Interviewer: An arginine just before the last residue of HypA, a hydrogenase maturation factor from Thermomicrobium roseum, stands out at this site.

The target is: MHELSVALSLIDALTESLGTHPDVRIEVIHLKIGPLSGVIEPALRSAFEIAAVGTIAEGAILAIQVPPIVLRCEECGQETNLSGADVMDNRDGLGSWISWLPPACPACGAAALTVVGGRELELVAAEVRRG

The starting minibinder is: QKRRVAIYIKFYDENYKRDFEIRAFRLKNGNYKVNTDDDSYIELSLDGLFEYLDDLAEQKGVPYGSIRFRIEFQ

Predicted complex (target, then binder):
Amino acid sequence: MHELSVALSLIDALTESLGTHPDVRIEVIHLKIGPLSGVIEPALRSAFEIAAVGTIAEGAILAIQVPPIVLRCEECGQETNLSGADVMDNRDGLGSWISWLPPACPACGAAALTVVGGRELELVAAEVRRG
Amino acid sequence: QKRRVAIYIKFYDENYKRDFEIRAFRLKNGNYKVNTDDDSYIELSLDGLFEYLDDLAEQKGVPYGSIRFRIEFQ
């Protein structure tokens, strides 16, 4: 149900921006979805296909970019990027990514890392056809 | 949820080559500020913006079914 709610929110945002103009169809939707967003990409694609029927977004392709997980050391300020691959083996549902975090800053050794990136869920752009 | 939206309309011909770029930004009142030459602008409703784009496409010889554009969100 989470992915269906996200899909409906995307469609609402697009409709608000473009109206219900009869000659407008969305061909591509560009999204940024972080590994820590809680969104499962295949589930979102399936939910969107169903939710988009009868809207200006029907048949639109989701073009999804996956940004890195970003950790910041609160002691020295150093930021470290982790790819989605660095966390894949620890997946077991909602909590899998939390169970895998480096214990200390790689630059200064302090146990002061916080997550400052990787939770994105953003509508970036839409490619639209008129006519 | 509902954030500032800037609609960034890039005008394409039938071969998906860009002839020129038109930038439009949504204002608080729901209308759109469309920048023209010399830092001038016009304010249009959404329908007015589409009419403006249709007129400009006709002037440039762009077939109606070939009009594509991109909307960018902030």

How do they meet?

Designer: That arginine, target Arg130, touches binder Phe50 and Ile67 and forms a salt bridge with binder Asp54. The binder's last strand pairs with the target strand leading up to it, while other side chains reach the helix carrying target Leu18. All structures here are predicted, and the binding verdicts are computed from their interfaces, not measured.

Interviewer: What does the binder mutation Arg70→Tyr do?

Designer: Predicted affinity falls sharply. From the pairing strand, Arg70 forms a salt bridge with target Glu127 and a hydrogen bond to His30. The tyrosine design has no reliable placement, so a poorly fitting ring is only a guess.

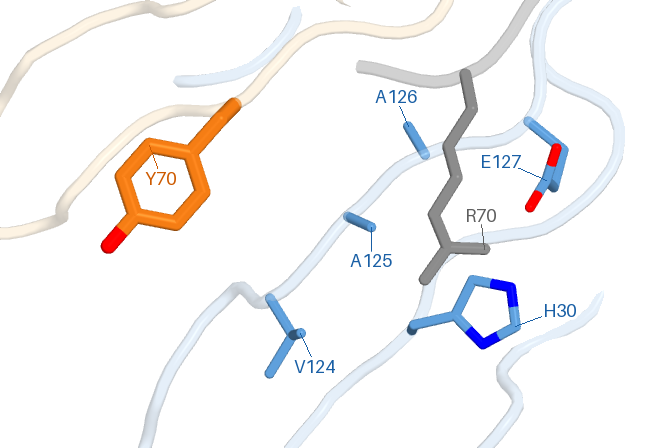
Arg70→Tyr laid onto the earlier pose near target His30 and Glu127, with the old side chain gray, the new orange and target residues blue. Throughout, dashed lines are the polar contacts of just the one model drawn; some don't hold up in repeat predictions, and the text doesn't count them.

Interviewer: And Asp54→Trp, in the binder's helix?

Designer: Predicted affinity holds steady. Tryptophan rests against target Arg130, perhaps compensating for the lost salt bridge. The starting design remains the running best.

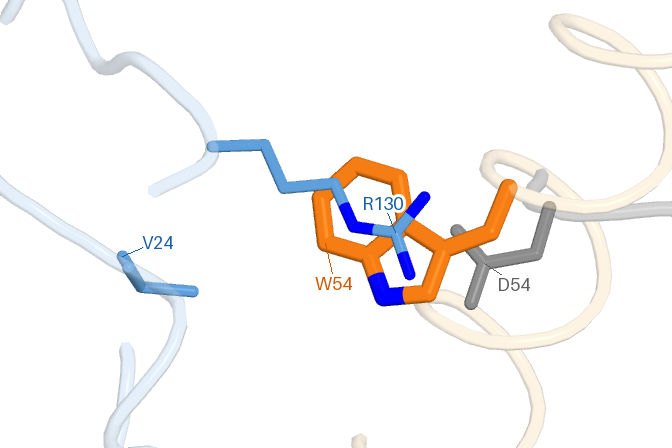
Asp54→Trp beside target Val24 and Arg130.

Interviewer: What about Arg26→Tyr + Tyr32→Glu + Ile67→Val + Phe69→Asn?

Designer: This is predicted to impair binding severely. Originally, binder Arg26 and Tyr32 hydrogen-bond to the target helix backbone, Ile67 meets Arg130, and Phe69 covers Leu18 and Val128. Losing that hydrophobic cover could matter, but the new pose is uncertain and no mutation can be singled out.

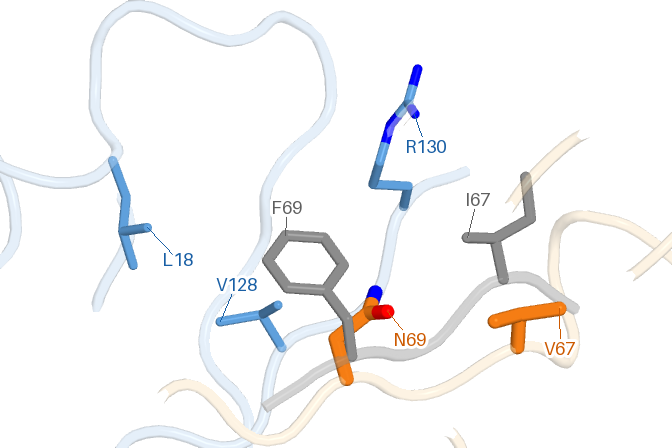
Phe69→Asn and Ile67→Val with target Leu18, Val128 and Arg130.

Interviewer: Tyr64→Lys, in the binder's loop?

Designer: Predicted affinity barely moves, so Tyr64 stays. Its contacts with target Asp23 and Gly131 seem dispensable, even though lysine brings a like charge near Arg130.

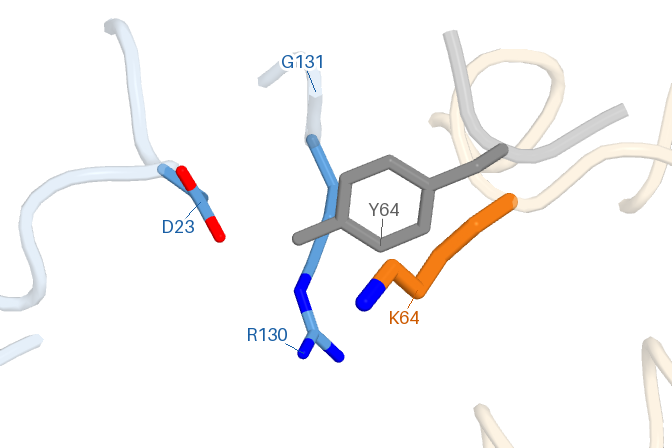
Tyr64→Lys near target Asp23, Arg130 and Gly131.

Interviewer: How about Phe50→Tyr + Tyr64→Lys + Ile67→Met + Ile71→Val?

Designer: Predicted affinity rises, making this the running best. Tyr50 keeps the ring's contacts with target His21, Val24 and Arg130 and adds a hydrogen bond to Leu18's backbone. Met67 and Val71 preserve their predecessors' contacts, while Lys64 makes no lasting one. Elsewhere, binder Asp47 hydrogen-bonds to target His21, and binder Arg26 trades its hydrogen bond to Glu16 for a salt bridge. The new hydroxyl plausibly helps, but the mutations share the credit.

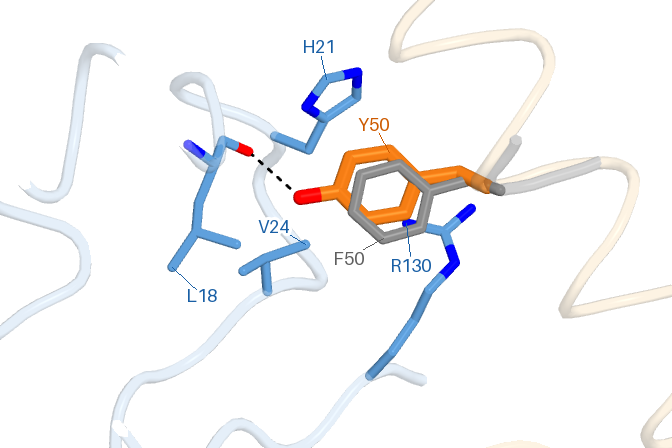
Phe50→Tyr among target Leu18, His21, Val24 and Arg130.

Interviewer: Does Val71→Leu change anything?

Designer: Predicted binding is much the same, and valine stays. Both touch target Leu18 and make a backbone hydrogen bond with Ala126, suggesting that aliphatic side chains of different sizes fit.

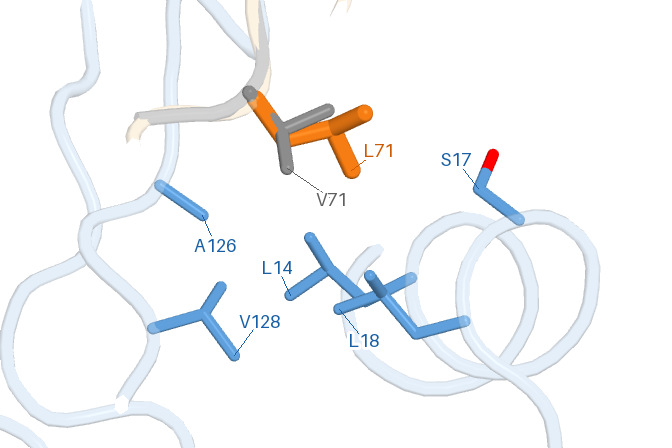
Val71→Leu near target Leu18 and Ala126.

Interviewer: Take Arg26→Ala + Tyr50→Asp + Arg68→Gln + Arg70→Tyr.

Designer: Predicted affinity falls steeply, with no trustworthy pose. The mutations remove the Tyr50 ring and the arginines that pair with target Glu16, Glu27 and Glu127. Tyr70 is damaging by itself in the starting design, so the others' effects remain unclear.

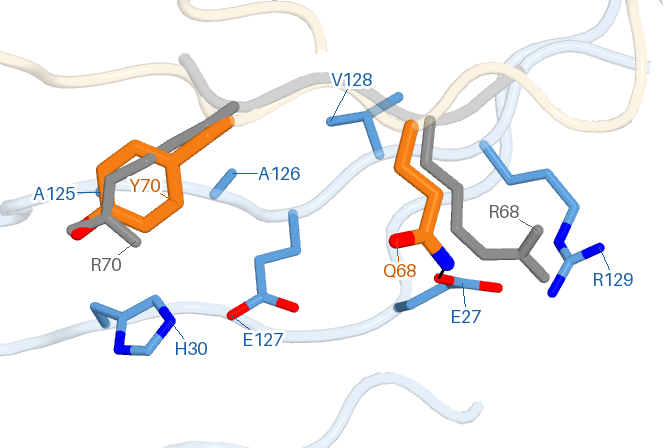
Arg70→Tyr and Arg68→Gln near target Glu27, Glu127 and Arg129.

Interviewer: And Arg70→Gln?

Designer: Predicted affinity is essentially unchanged, and arginine stays. Glutamine keeps the contact with target Ala125 but loses those with Glu127 and His30. Tyrosine's problem is therefore probably its bulky ring more than the missing charge.

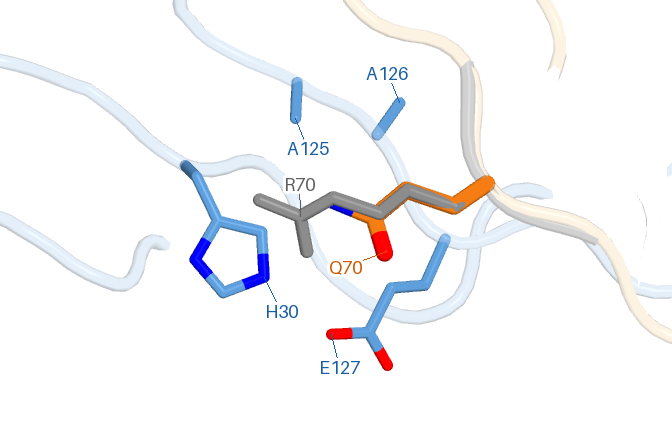
Arg70→Gln beside target His30, Ala125 and Glu127.

Interviewer: What happens with Asp54→Lys?

Designer: It is predicted to impair binding, so Asp54 stays. The salt bridge to target Arg130 gives way to a glancing contact. Since neutral tryptophan is tolerated, repulsion between positive charges is the likely cause.

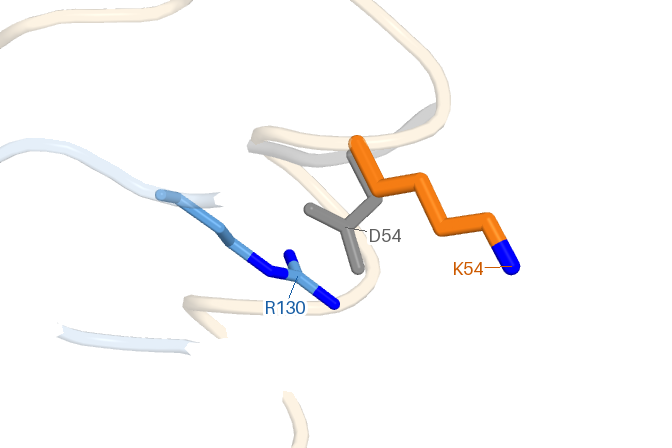
Asp54→Lys next to target Arg130.

Interviewer: And Tyr50→Lys?

Designer: Predicted affinity falls, and tyrosine is retained. Lysine gains a salt bridge with target Asp23 and still touches Arg130, but loses Leu18, His21 and Val24. Binder Arg26 and Asp47 also lose their contacts. A charge pair apparently cannot replace the ring here.

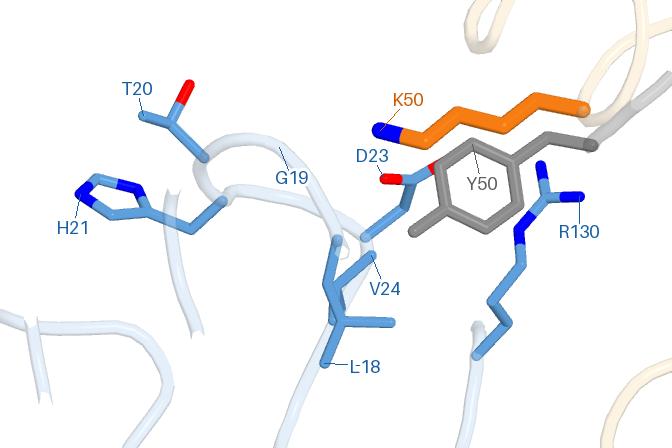
Tyr50→Lys among target Leu18, His21, Asp23, Val24 and Arg130.

Interviewer: Glu72→Met, on the pairing strand?

Designer: There is no real shift in predicted affinity. Methionine lies against target Ala125, which glutamate only grazes, while binder Phe73 loses touch with target Ser17. Glu72 stays.

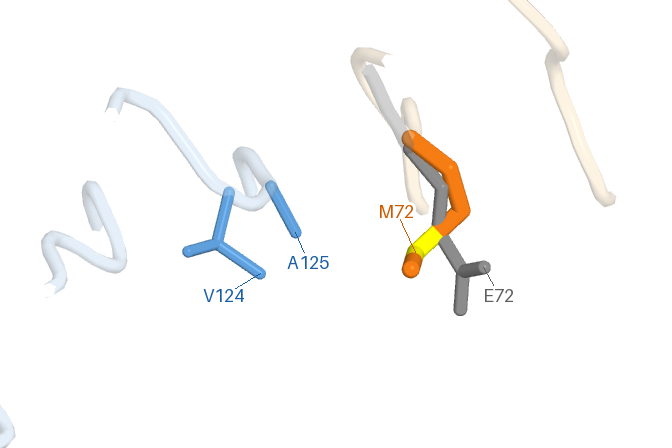
Glu72→Met beside target Val124 and Ala125.

Interviewer: What about Tyr32→Phe?

Designer: Predicted binding stays level. Removing the hydroxyl costs a hydrogen bond to target Ser17's backbone, which apparently contributes little. The running best keeps tyrosine.

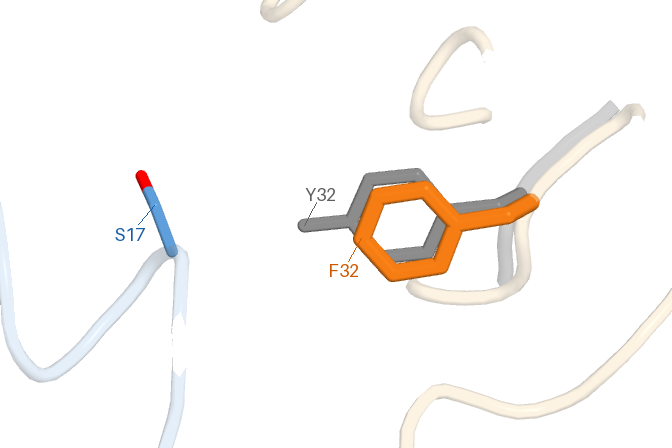
Tyr32→Phe near target Ser17.

Interviewer: And Asn15→Lys, in a binder loop?

Designer: This is predicted to improve binding and becomes the running best. Neither residue holds a contact with the target, so the contacts offer no direct explanation. Elsewhere, binder Lys64 gains a salt bridge with target Asp23, and Phe69 meets Arg130 as Met67 leaves it. The effect may be indirect.

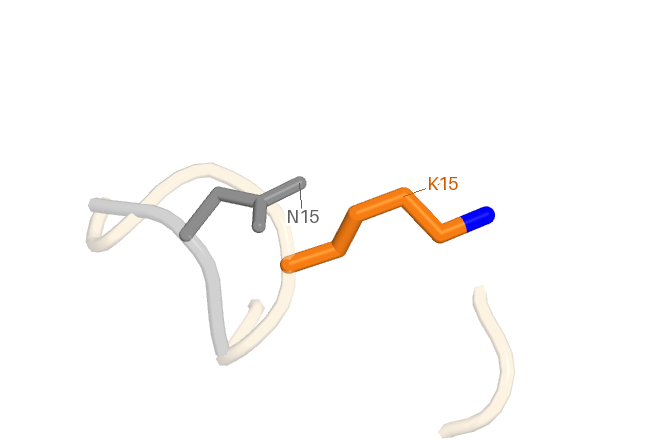
Asn15→Lys with the old binder laid onto the new pose and no target residue close enough to draw.

Interviewer: How does Arg26→Leu + Lys64→Glu + Gly65→Arg + Met67→Phe fare?

Designer: Predicted affinity stays about even, so none carries forward. Glu64 gives up the salt bridge to target Asp23, while Phe67 restores backbone bonding and packing with Arg130. Arg65 only brushes the target's tail, and Leu26 loses an already faint contact with its helix. Gains and losses may cancel.

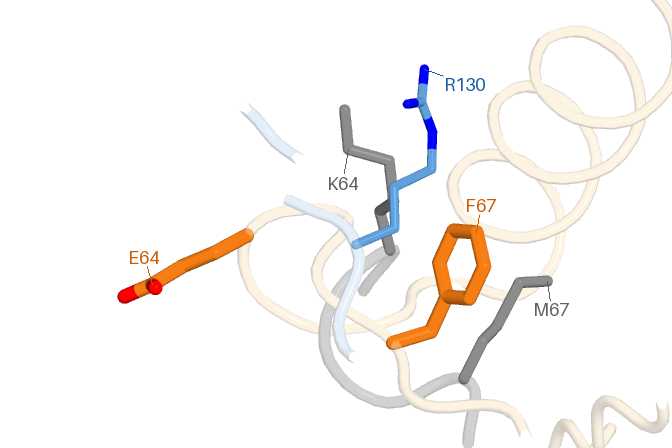
Lys64→Glu and Met67→Phe near target Arg130, with the old binder laid onto the new pose.

Interviewer: Asp47→Lys, in the binder's helix?

Designer: It makes little difference to predicted affinity. Asp47 now only skims target His21, and lysine finds no steady partner, so little seems to be lost.

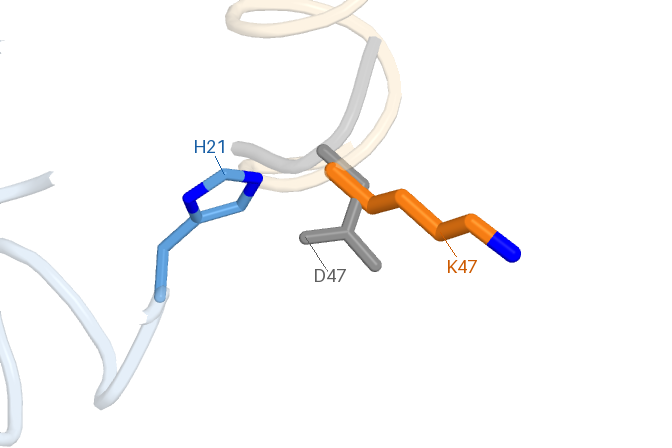
Asp47→Lys near target His21.

Interviewer: And Asp47→Met?

Designer: Predicted affinity is again flat. Methionine does settle against target His21, but this position seems indifferent to the added contact. Asp47 stays.

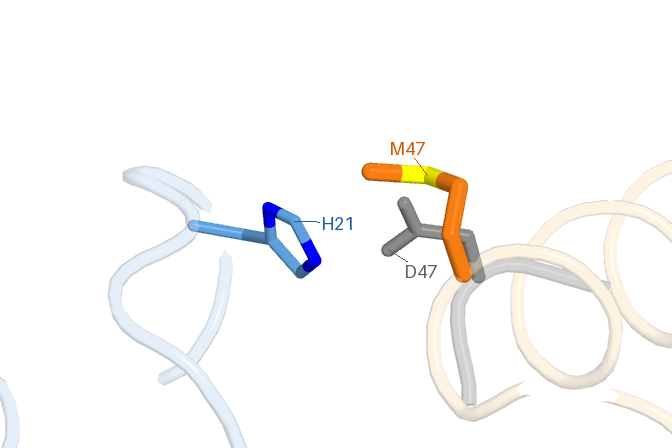
Asp47→Met beside target His21.

Interviewer: What does Lys33→Leu do?

Designer: Predicted binding neither improves nor suffers appreciably. Neither side chain on this binder strand engages the target, and lysine remains.

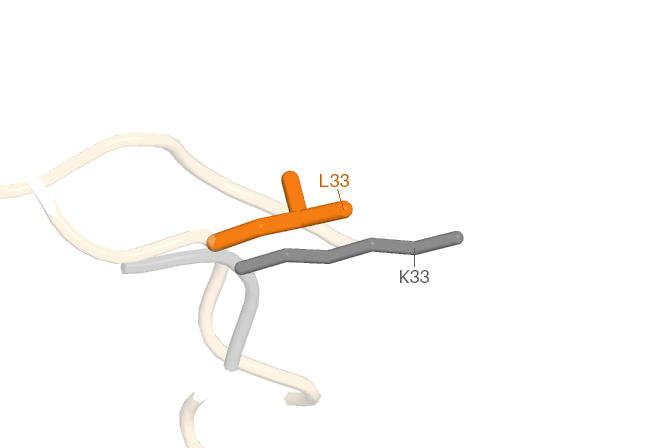
Lys33→Leu, with no target residue close enough to draw.

Interviewer: And Phe69→Tyr?

Designer: Predicted affinity rises, and the mutation is kept. Tyrosine preserves the backbone hydrogen bond with target Val128 and the packing against Val128 and Arg130. It adds a hydrogen bond to Arg130, the likely source of the gain.

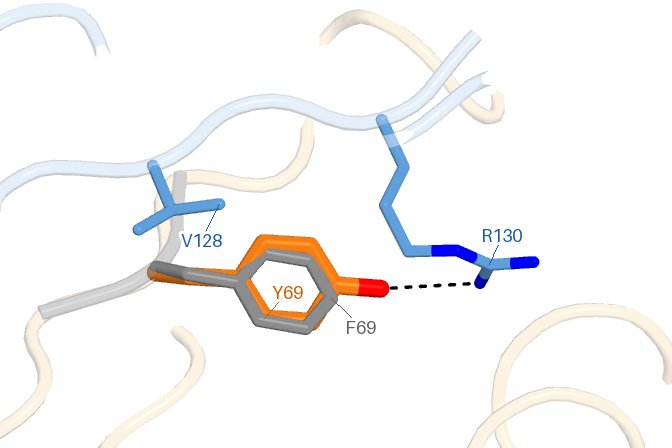
Phe69→Tyr beside target Val128 and Arg130.

Interviewer: Which design is best overall?

Designer: That one, carrying Asn15→Lys + Phe50→Tyr + Tyr64→Lys + Ile67→Met + Phe69→Tyr + Ile71→Val. Its predicted affinity is far above the start's, and its interface is modelled confidently.

Its sequence is: QKRRVAIYIKFYDEKYKRDFEIRAFRLKNGNYKVNTDDDSYIELSLDGLYEYLDDLAEQKGVPKGSMRYRVEFQ

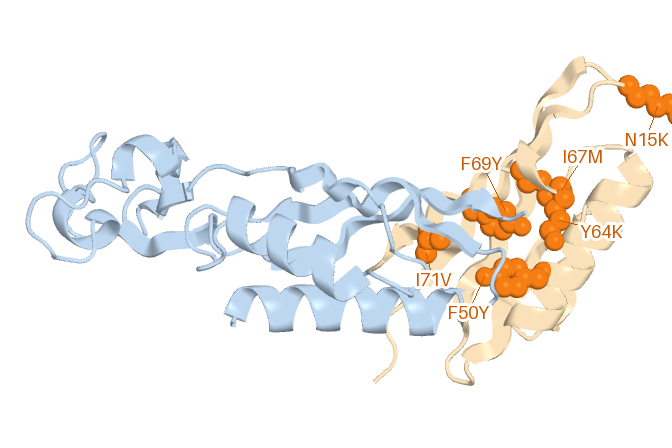
The final complex, with the target pale blue, the binder pale orange and side chains that differ from the start as orange spheres.

Interviewer: So what does this target want from a binder?

Designer: The predictions favor a strand whose positions 69, 71 and 73 pair with the backbone of target Val128, Ala126 and Val124. Binder position 71 suits an aliphatic side chain, joining Leu46 against target Leu18. Phe73, never varied, covers target Leu14 and Leu123.

Around target Arg130, they favor rings that can also hydrogen-bond: tyrosine at binder position 69 and, with less direct evidence, at 50. Position 54 accepts aspartate or tryptophan, and 70 arginine or glutamine. Lysine at 15 is favored for unclear reasons, while 32, 33, 47 and 72 tolerate the changes tried. The predictions argue against lysine at 50 or 54 and tyrosine at 70.